# Side-chain swaps in a minibinder against a PqqD family protein

The target is a PqqD family protein from the Terrabacteria group.

Target sequence: MVSMRVSLPADVLVRRLKTESVLLSLRSEQYFGLDAVGTRMWEVLTTSESVEAACTLLLGEYDVEAAVLRQDALNLIAELVRHGLLETSDE

Starting binder sequence: NNENDRFFQFALLTIEAAEQVAEDKEEAKKLVEKQEEILRIAKEYGAAEEKEILQEKFDDAMEILLSLLKGFKPSDVDDPFLKWLIERLN

Predicted starting complex, target first:
Amino acid sequence: MVSMRVSLPADVLVRRLKTESVLLSLRSEQYFGLDAVGTRMWEVLTTSESVEAACTLLLGEYDVEAAVLRQDALNLIAELVRHGLLETSDE
Amino acid sequence: NNENDRFFQFALLTIEAAEQVAEDKEEAKKLVEKQEEILRIAKEYGAAEEKEILQEKFDDAMEILLSLLKGFKPSDVDDPFLKWLIERLN
């Protein structure tokens, strides 16, 4: 896995519901809903030093194969980046 | 005019649609009150520059929208985001 870091752009607002989240881009005015799993993945991704570190932590929380989790995380990242709701950078 | 006020326009249109199907005067009055509240929040949002204040006003408007949608079914709306949101409330 490439040592990649994700962060929340400065122009994104987040509202936590009970277990879900709503993201709003101030620039694109796009809204995006995250279910409970997506919310937890997003939280861990944005507070970890790398995507690899985030996946390691998430594997302790979910009973799933490492390759499946890693792909799910990358898919979520790609979707949110496409909507302007996440940014990526190299370590 | 605020480029970031699309969310508030969306909330107002949702309230307007609910007003058109309101079954009695008391329900309609409550919806008008929610509309007035969203308009006040939108004005404050449009005047703010700090992210913390923008976040606060977004949260306030979201609370009103969620309160409105609690009685809705996914089939009552066409918008995919609203359908998703309604499913989470029920």
């Amino acid at each position: 896995m490439v040592s990649m870091r994700v962060s929340l752009p400065a122009d994104v607002l987040v509202r936590r519901l009970k277990t879900e989240s709503v993201l709003l881009s101030l620039r694109s005015e796009q809204y995006f809903g995250l279910d409970a799993v997506g919310t937890r993945m997003w939280e861990v991704l944005t507070t970890s030093e790398s995507v690899e570190a985030a996946c390691t932590l998430l594997l302790g929380e979910y009973d799933v194969e490492a390759a499946v989790l890693r792909q799910d995380a990358l898919n979520l990242i790609a979707e949110l980046v496409r909507h302007g709701l996440l940014e990526t950078s190299d370590e | 005019n605020n480029e970031n006020d699309r969310f508030f326009q969306f909330a107002l249109l949702t309230i307007e649609a609910a007003e058109q199907v309101a079954e009695d005067k008391e329900e309609a009055k409550k919806l008008v009150e929610k509309q007035e509240e969203i308009l006040r929040i939108a004005k404050e949002y449009g005047a703010a520059e700090e992210k913390e204040i923008l976040q606060e006003k977004f949260d306030d408007a979201m609370e009103i929208l969620l309160s409105l949608l609690k009685g809705f079914k996914p089939s009552d709306v066409d918008d995919p985001f609203l359908k998703w949101l309604i499913e989470r409330l029920n």

All structures here are computed, so every effect on binding is a prediction rather than a measurement.

## Variant 1: p.Phe58Val

Swapping Phe58 for valine in binder helix 3 lowers predicted affinity. In the parent, the best design so far, the ring rests against target Leu13, Arg15 and Leu24. The variant has no reliably modelled binding position, perhaps because valine is too short to cover this largely nonpolar patch.

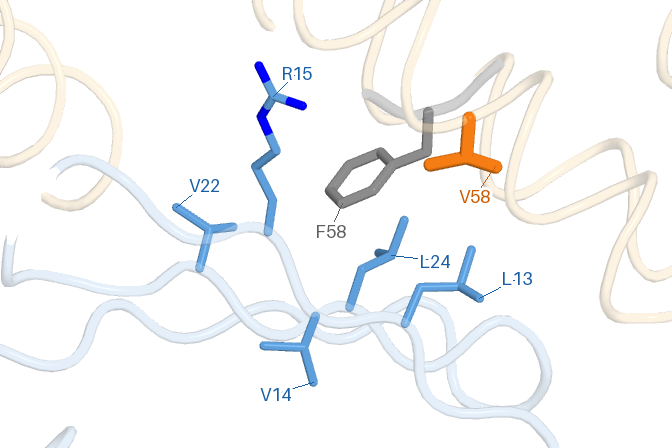
The p.Phe58Val swap near target Leu13, Arg15 and Leu24, with the old side chain gray, the new one orange and target residues blue. In every panel, a dashed line is a polar contact in that particular model; the description keeps to bonds found in a majority of the models.

## Variant 2: p.Gln55Trp

With p.Gln55Trp in helix 3, predicted affinity falls sharply. The parent's glutamine touches target Leu13 and hydrogen-bonds to the Val14 backbone. The new complex is uncertain, but a bulky indole probably cannot reproduce that bond to the target's strand.

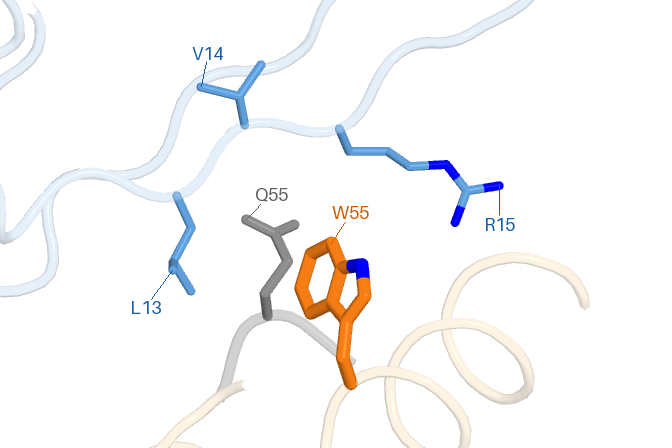
The p.Gln55Trp swap, overlaid on the parent's pose, beside target Leu13, Val14 and Arg15.

## Variant 3: p.Asp59Tyr

Predicted affinity falls with p.Asp59Tyr, also in helix 3. Binder Asp59 holds target Arg15 through a salt bridge and a hydrogen bond involving backbone. Tyrosine lacks the negative charge, which may explain why the variant finds no dependable placement.

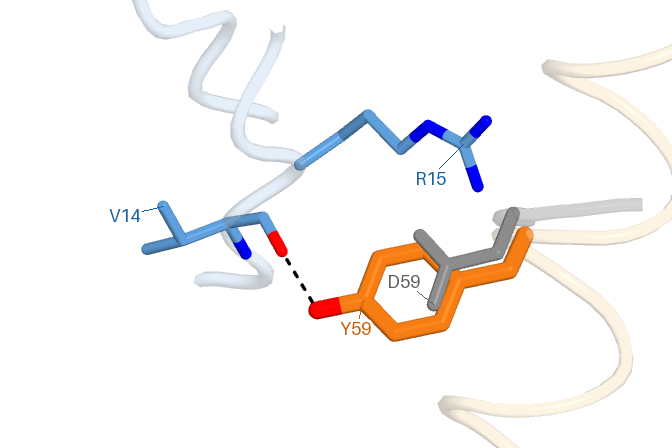
The p.Asp59Tyr swap beside target Val14 and Arg15.

## Variant 4: p.Met62Gln and p.Leu85Phe

Together, p.Met62Gln and p.Leu85Phe cause a large fall in predicted affinity. Met62 in helix 3 lies against target Arg15 and Val22, while Leu85 in helix 4 only grazes target Leu17. Added polarity at the first site or bulk at the second could be responsible, and the modelled complex is too uncertain to decide.

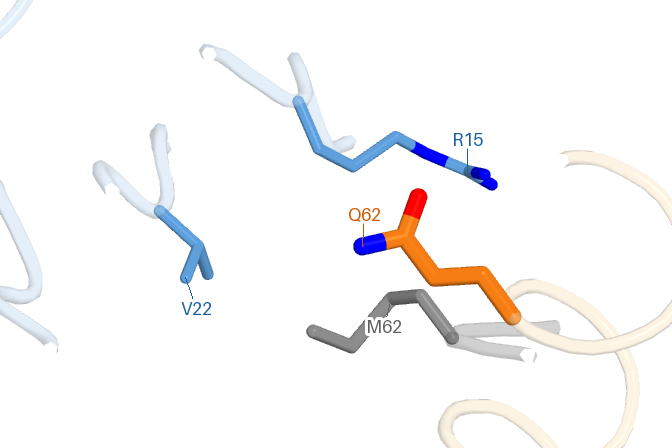
The p.Met62Gln swap, overlaid on the parent's pose, beside target Arg15 and Val22.

## Variant 5: p.Asp59His and p.Leu85Phe

Pairing p.Asp59His with p.Leu85Phe lowers predicted affinity and leaves the binding position unresolved. Histidine cannot replace the carboxylate's salt bridge to target Arg15. This is a plausible cause, although the larger side chain at binder position 85 may contribute.

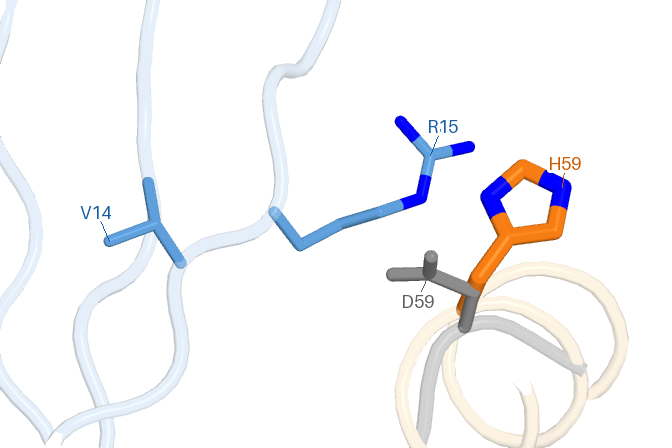
The p.Asp59His swap beside target Val14 and Arg15.

## Variant 6: p.Phe58Pro

Predicted affinity falls steeply with p.Phe58Pro, and no credible complex emerges. Like valine, proline removes the ring from target Leu13, Arg15 and Leu24. It also lacks the amide hydrogen that a helix needs, so distortion of helix 3 may add to the loss.

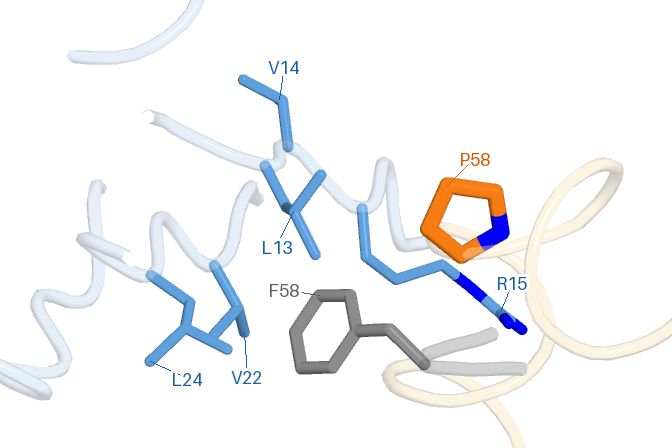
The p.Phe58Pro swap, overlaid on the parent's pose, near target Leu13, Arg15 and Leu24.

## Variant 7: p.Asn4His and p.Asp59Tyr

Combining p.Asn4His with p.Asp59Tyr lowers predicted affinity greatly. The charge partner of target Arg15 is again removed, and the docking is unreliable. The fall exceeds that for p.Asp59Tyr alone, which the faint contact between binder loop residue Asn4 and target Glu29 does not explain.

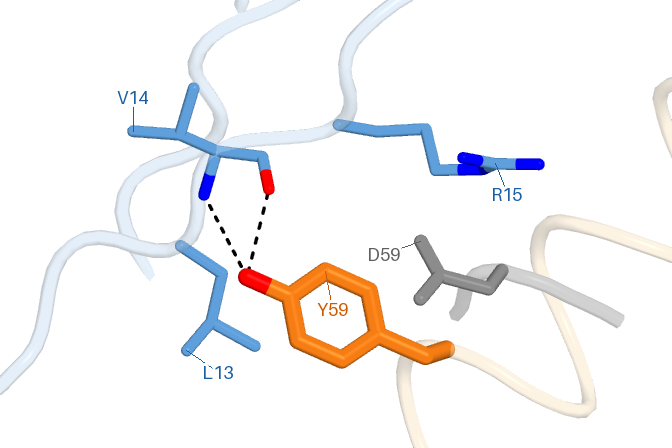
The p.Asp59Tyr swap near target Leu13, Val14 and Arg15.

## Variant 8: p.Asp59Trp

A steep fall in predicted affinity follows p.Asp59Trp, again without a trustworthy complex. Tyrosine, histidine and tryptophan all replace a small acid with a ring, so target Arg15 appears to favor negative charge, compactness or both.

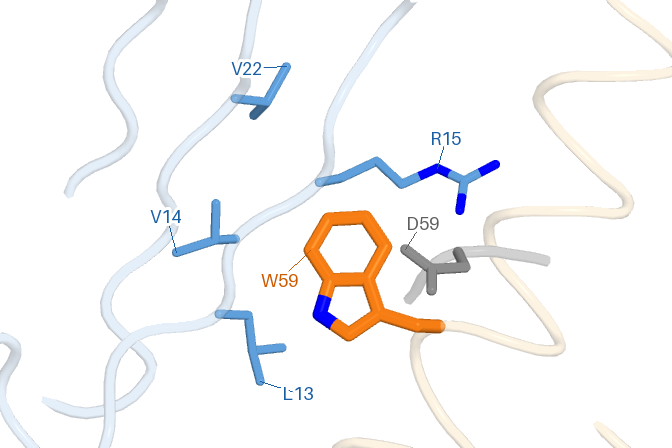
The p.Asp59Trp swap near target Leu13, Val14, Arg15 and Val22.

## Variant 9: p.Asp5Ala and p.Phe58Val

When p.Asp5Ala accompanies p.Phe58Val, predicted affinity falls sharply and the binder's placement is uncertain. Losing the helix 3 ring probably accounts for part of this. Binder loop residue Asp5 merely brushes target Glu29, leaving the extra loss relative to variant 1 unexplained.

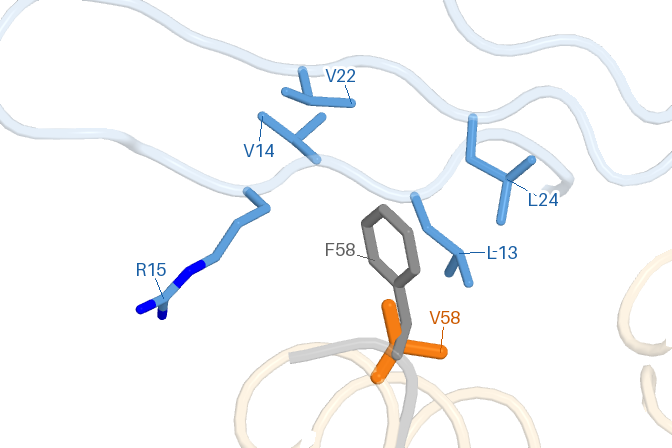
The p.Phe58Val swap near target Leu13, Arg15 and Leu24.

## Variant 10: p.Trp84Phe and p.Arg88Lys

With p.Trp84Phe and p.Arg88Lys in helix 4, predicted affinity rises greatly, and this variant becomes the parent. Phe84 keeps tryptophan's contacts with target Glu20, Gly33 and Leu34 and adds Asp35. Lys88, like arginine, lies against target Glu20.

The binder also shifts. Its Leu39, Ala47 and Leu54 now meet target Glu29, Asp11 and Leu13, respectively, while its Lys51 and Gln55 stop packing against target Ala10 and Leu13. The gain may reflect this reseating, and neither swap can be credited alone.

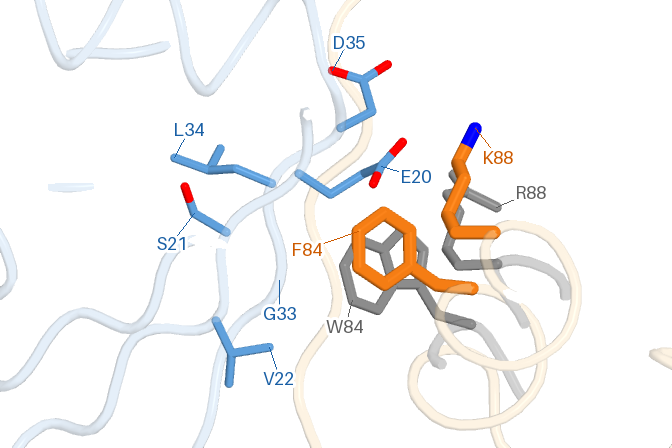
The p.Trp84Phe and p.Arg88Lys swaps near target Glu20, Gly33, Leu34 and Asp35.

## Variant 11: p.Met62Asp and p.Phe81Trp

The pair p.Met62Asp and p.Phe81Trp sharply lowers predicted affinity. In the parent, Met62 and helix 4 residue Phe81 both cover target Val22 and Tyr31, with Phe81 also reaching Phe32 and Gly33. The variant cannot be placed reliably. A charge on this nonpolar surface, an oversized ring or both could be the cause.

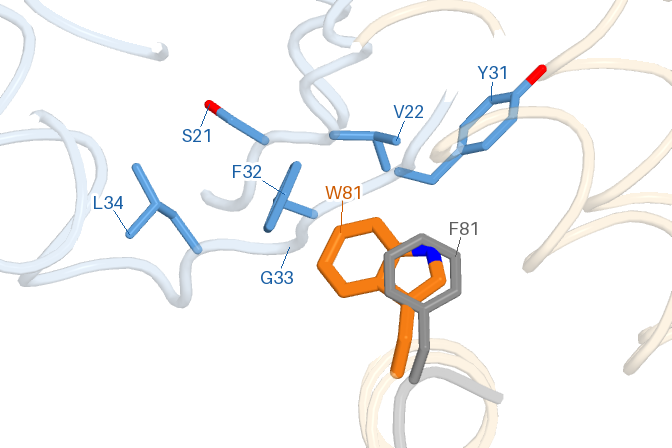
The p.Phe81Trp swap, overlaid on the parent's pose, near target Val22, Tyr31, Phe32 and Gly33.

## Variant 12: p.Ala11Pro

Predicted affinity rises greatly with the loop swap p.Ala11Pro, which is carried forward. Ala11 shares a backbone hydrogen bond with target Gly33, whereas proline only skims Tyr31. Binder Arg6 gains a backbone bond with target Asp35 and contacts with Val37 and Gly38, while binder Phe58, Met62 and Phe81 give up some packing. Proline probably helps indirectly, restricting the loop so that the preceding segment lies differently along the target.

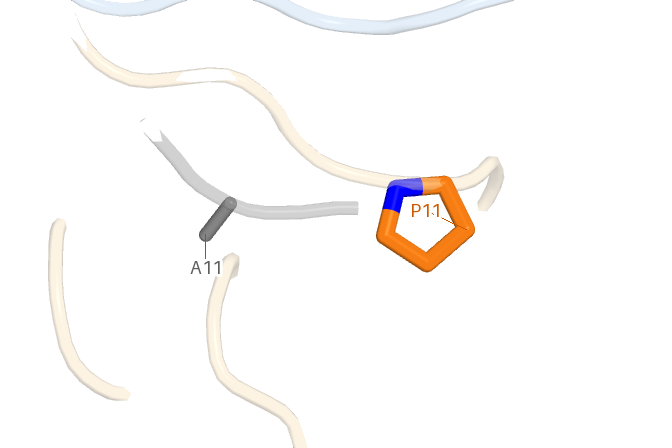
The p.Ala11Pro swap, with the old binder overlaid on the new pose and no target residue close enough to draw.

## Variant 13: p.Phe84Trp

Restoring tryptophan through p.Phe84Trp leaves predicted affinity about level, and the parent stays. Phe84 now touches only target Gly33, while the larger ring also reaches Leu17 and Glu20. Either aromatic seems acceptable here, and the wider contact brings no evident gain.

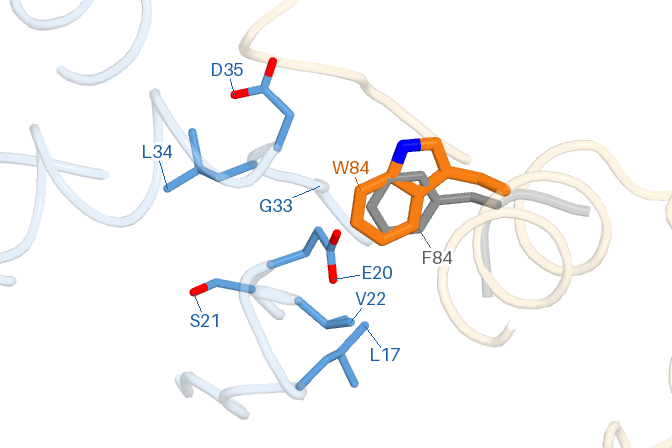
The p.Phe84Trp swap near target Leu17, Glu20 and Gly33.

## Variant 14: p.Asn1His and p.Glu63Arg

Predicted affinity hardly moves with p.Asn1His and p.Glu63Arg, so neither is kept. The binder's first residue grazes target Asp72, and as histidine also Val68. Helix 3 residue Glu63 forms a salt bridge with target Arg15 in the starting design but is marginal in this parent, as is its replacement. That may explain why reversing its charge is tolerated.

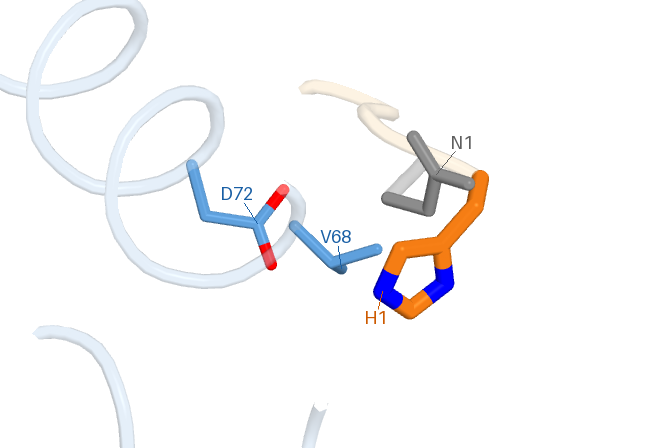
The p.Asn1His swap near target Val68 and Asp72.

## Variant 15: p.Gln9Arg and p.Lys88Met

Introducing p.Gln9Arg and p.Lys88Met leaves predicted affinity essentially unchanged, and the parent stands. In the binder's strand, Arg9 keeps target Phe32 but trades a hydrogen bond to Gln30 for contact with His83. Met88 retains target Glu20 and adds Leu17, while binder Phe8 loses packing with target Gly33. These small changes may offset one another.

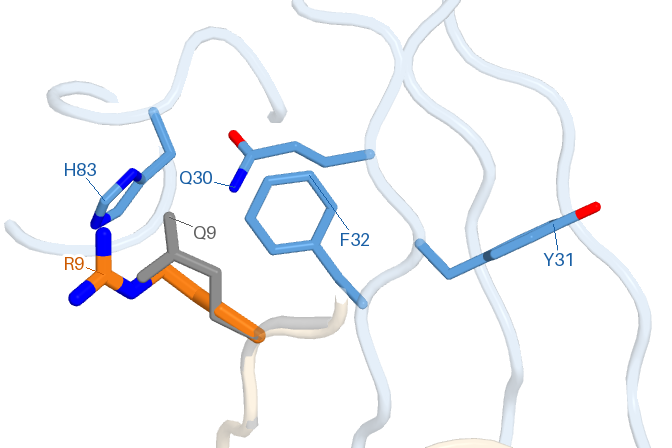
The p.Gln9Arg swap near target Gln30, Phe32 and His83.

## Variant 16: p.Arg6Gln

The loop swap p.Arg6Gln makes little difference to predicted affinity and is not retained. Glutamine loses arginine's salt bridge to target Asp72 and its contact with Val37, but keeps the backbone bond to Asp35 and packing against Asp35 and Gly38. The backbone pairing may matter more than the charge.

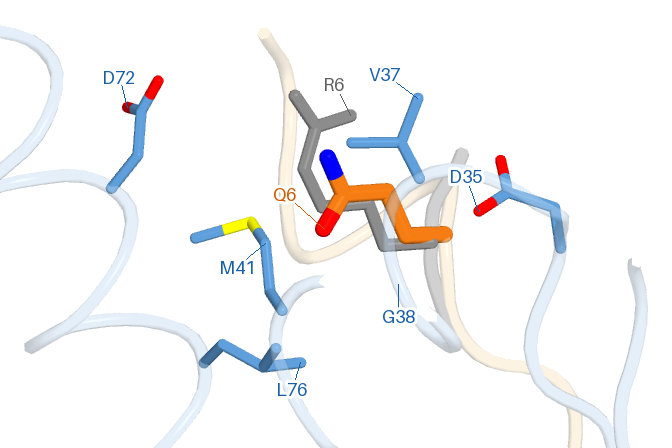
The p.Arg6Gln swap near target Asp35, Val37, Gly38 and Asp72.

## Variant 17: p.Ala47Glu and p.Phe58Tyr

Predicted affinity falls with p.Ala47Glu and p.Phe58Tyr. Binder loop position 47 still touches target Asp11 and adds Leu26, but now places a negative charge beside that aspartate. Tyr58 keeps most of the ring's packing, loses target Tyr31 and hydrogen-bonds to the Val22 backbone. Charge repulsion, the added hydroxyl or both may be unfavorable.

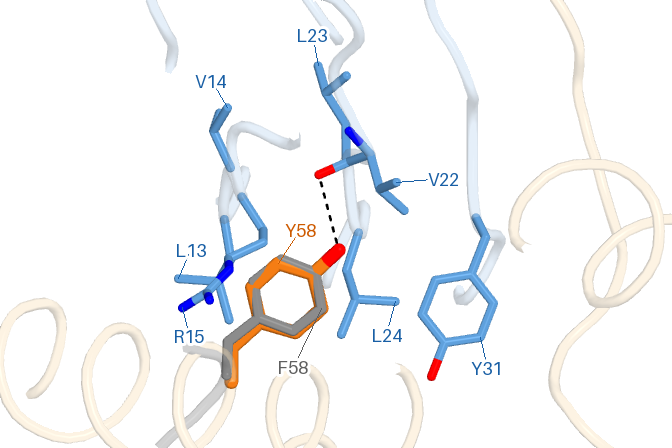
The p.Phe58Tyr swap near target Leu13, Arg15, Val22, Leu24 and Tyr31.

## Variant 18: p.Phe7Val and p.Phe84Trp

Together, p.Phe7Val and p.Phe84Trp raise predicted affinity, and both enter the parent. In the binder's strand, Val7 keeps target Leu34 and Leu80, gives up Phe32, His83 and Leu85, and gains Glu79. Trp84 extends from target Gly33 to Leu17, Glu20 and Leu34. Binder Gln9 adds packing with target Gln30, while binder Arg6 loses its salt bridge to target Asp72.

Because p.Phe84Trp alone is neutral in the same parent, the gain appears to need valine, alone or with tryptophan. Its compact, branched shape may suit the strand better.

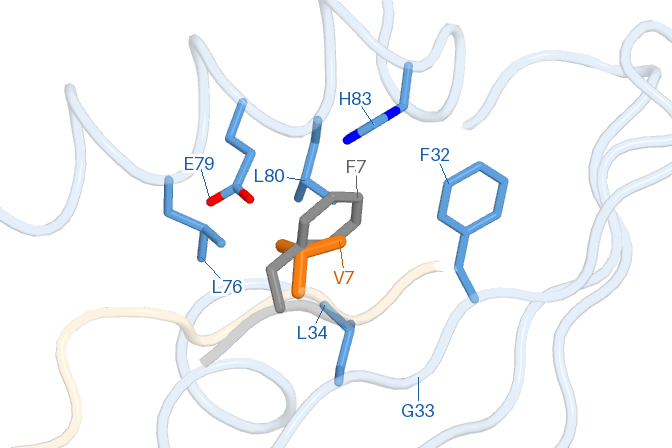
The p.Phe7Val swap near target Phe32, Leu34, Glu79, Leu80 and His83.

## Variant 19: p.Leu54Glu and p.Phe81Tyr

A large fall in predicted affinity follows p.Leu54Glu with p.Phe81Tyr. In the parent, helix 3 residue Leu54 covers target Leu13, and Phe81 covers target Val22 and Tyr31. Neither replacement keeps a consistent contact, and binder Gln35 loses its hydrogen bond to target Tyr31, although the N-terminal segment gains some contacts. Added polarity at one or both nonpolar sites is the likely cause.

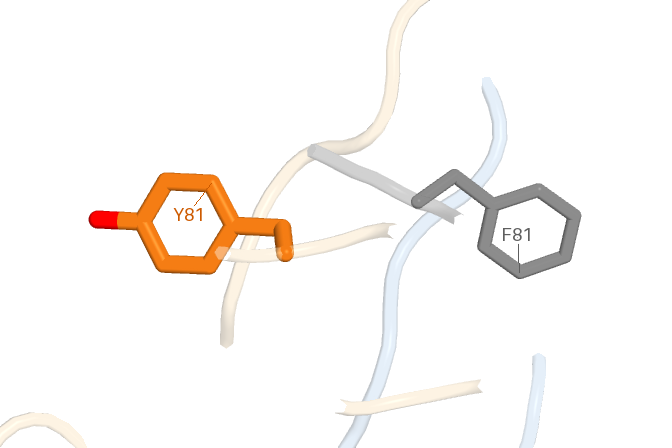
The p.Phe81Tyr swap, with the old binder overlaid on the new pose and no target residue close enough to draw.

## Final design and target preferences

Variant 18 is the best overall, with a confidently modelled interface and far higher predicted affinity than the start. It carries p.Phe7Val, p.Ala11Pro and p.Arg88Lys, with position 84 back to tryptophan.

Final binder sequence: NNENDRVFQFPLLTIEAAEQVAEDKEEAKKLVEKQEEILRIAKEYGAAEEKEILQEKFDDAMEILLSLLKGFKPSDVDDPFLKWLIEKLN

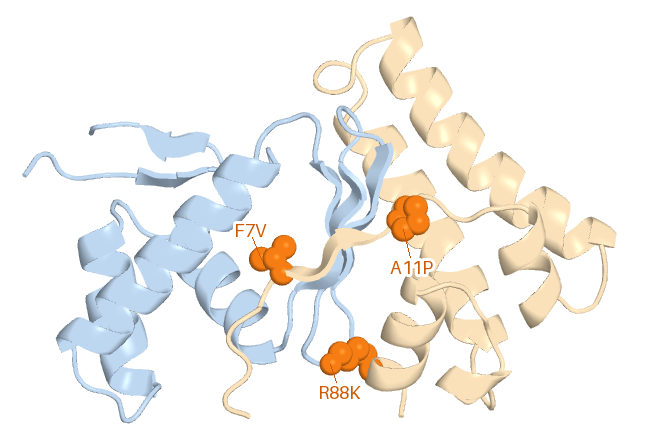
The final complex, with the target pale blue, the binder pale orange and side chains that differ from the start as orange spheres.

The predictions favor a binder whose N-terminal segment pairs with the target's backbone, joining binder Arg6, Phe8 and Phe10 to target Asp35, Gly33 and Tyr31, respectively. They prefer proline in the loop at binder position 11 and a compact hydrophobic side chain at 7, facing target Leu34 and Leu80.

Along helix 3, they favor phenylalanine at 58 over target Leu13 and Leu24, a small acid at 59 for target Arg15, and glutamine at 55 for the target's Val14 backbone. Paired swaps suggest, less firmly, keeping binder Leu54 against target Leu13, and binder Met62 and Phe81 against target Val22. Binder position 84 accepts either phenylalanine or tryptophan.

The changes to avoid, on these predictions, are valine or proline at binder position 58, rings at 55 or 59, and probably polar groups on the nonpolar contacts or an acid beside target Asp11.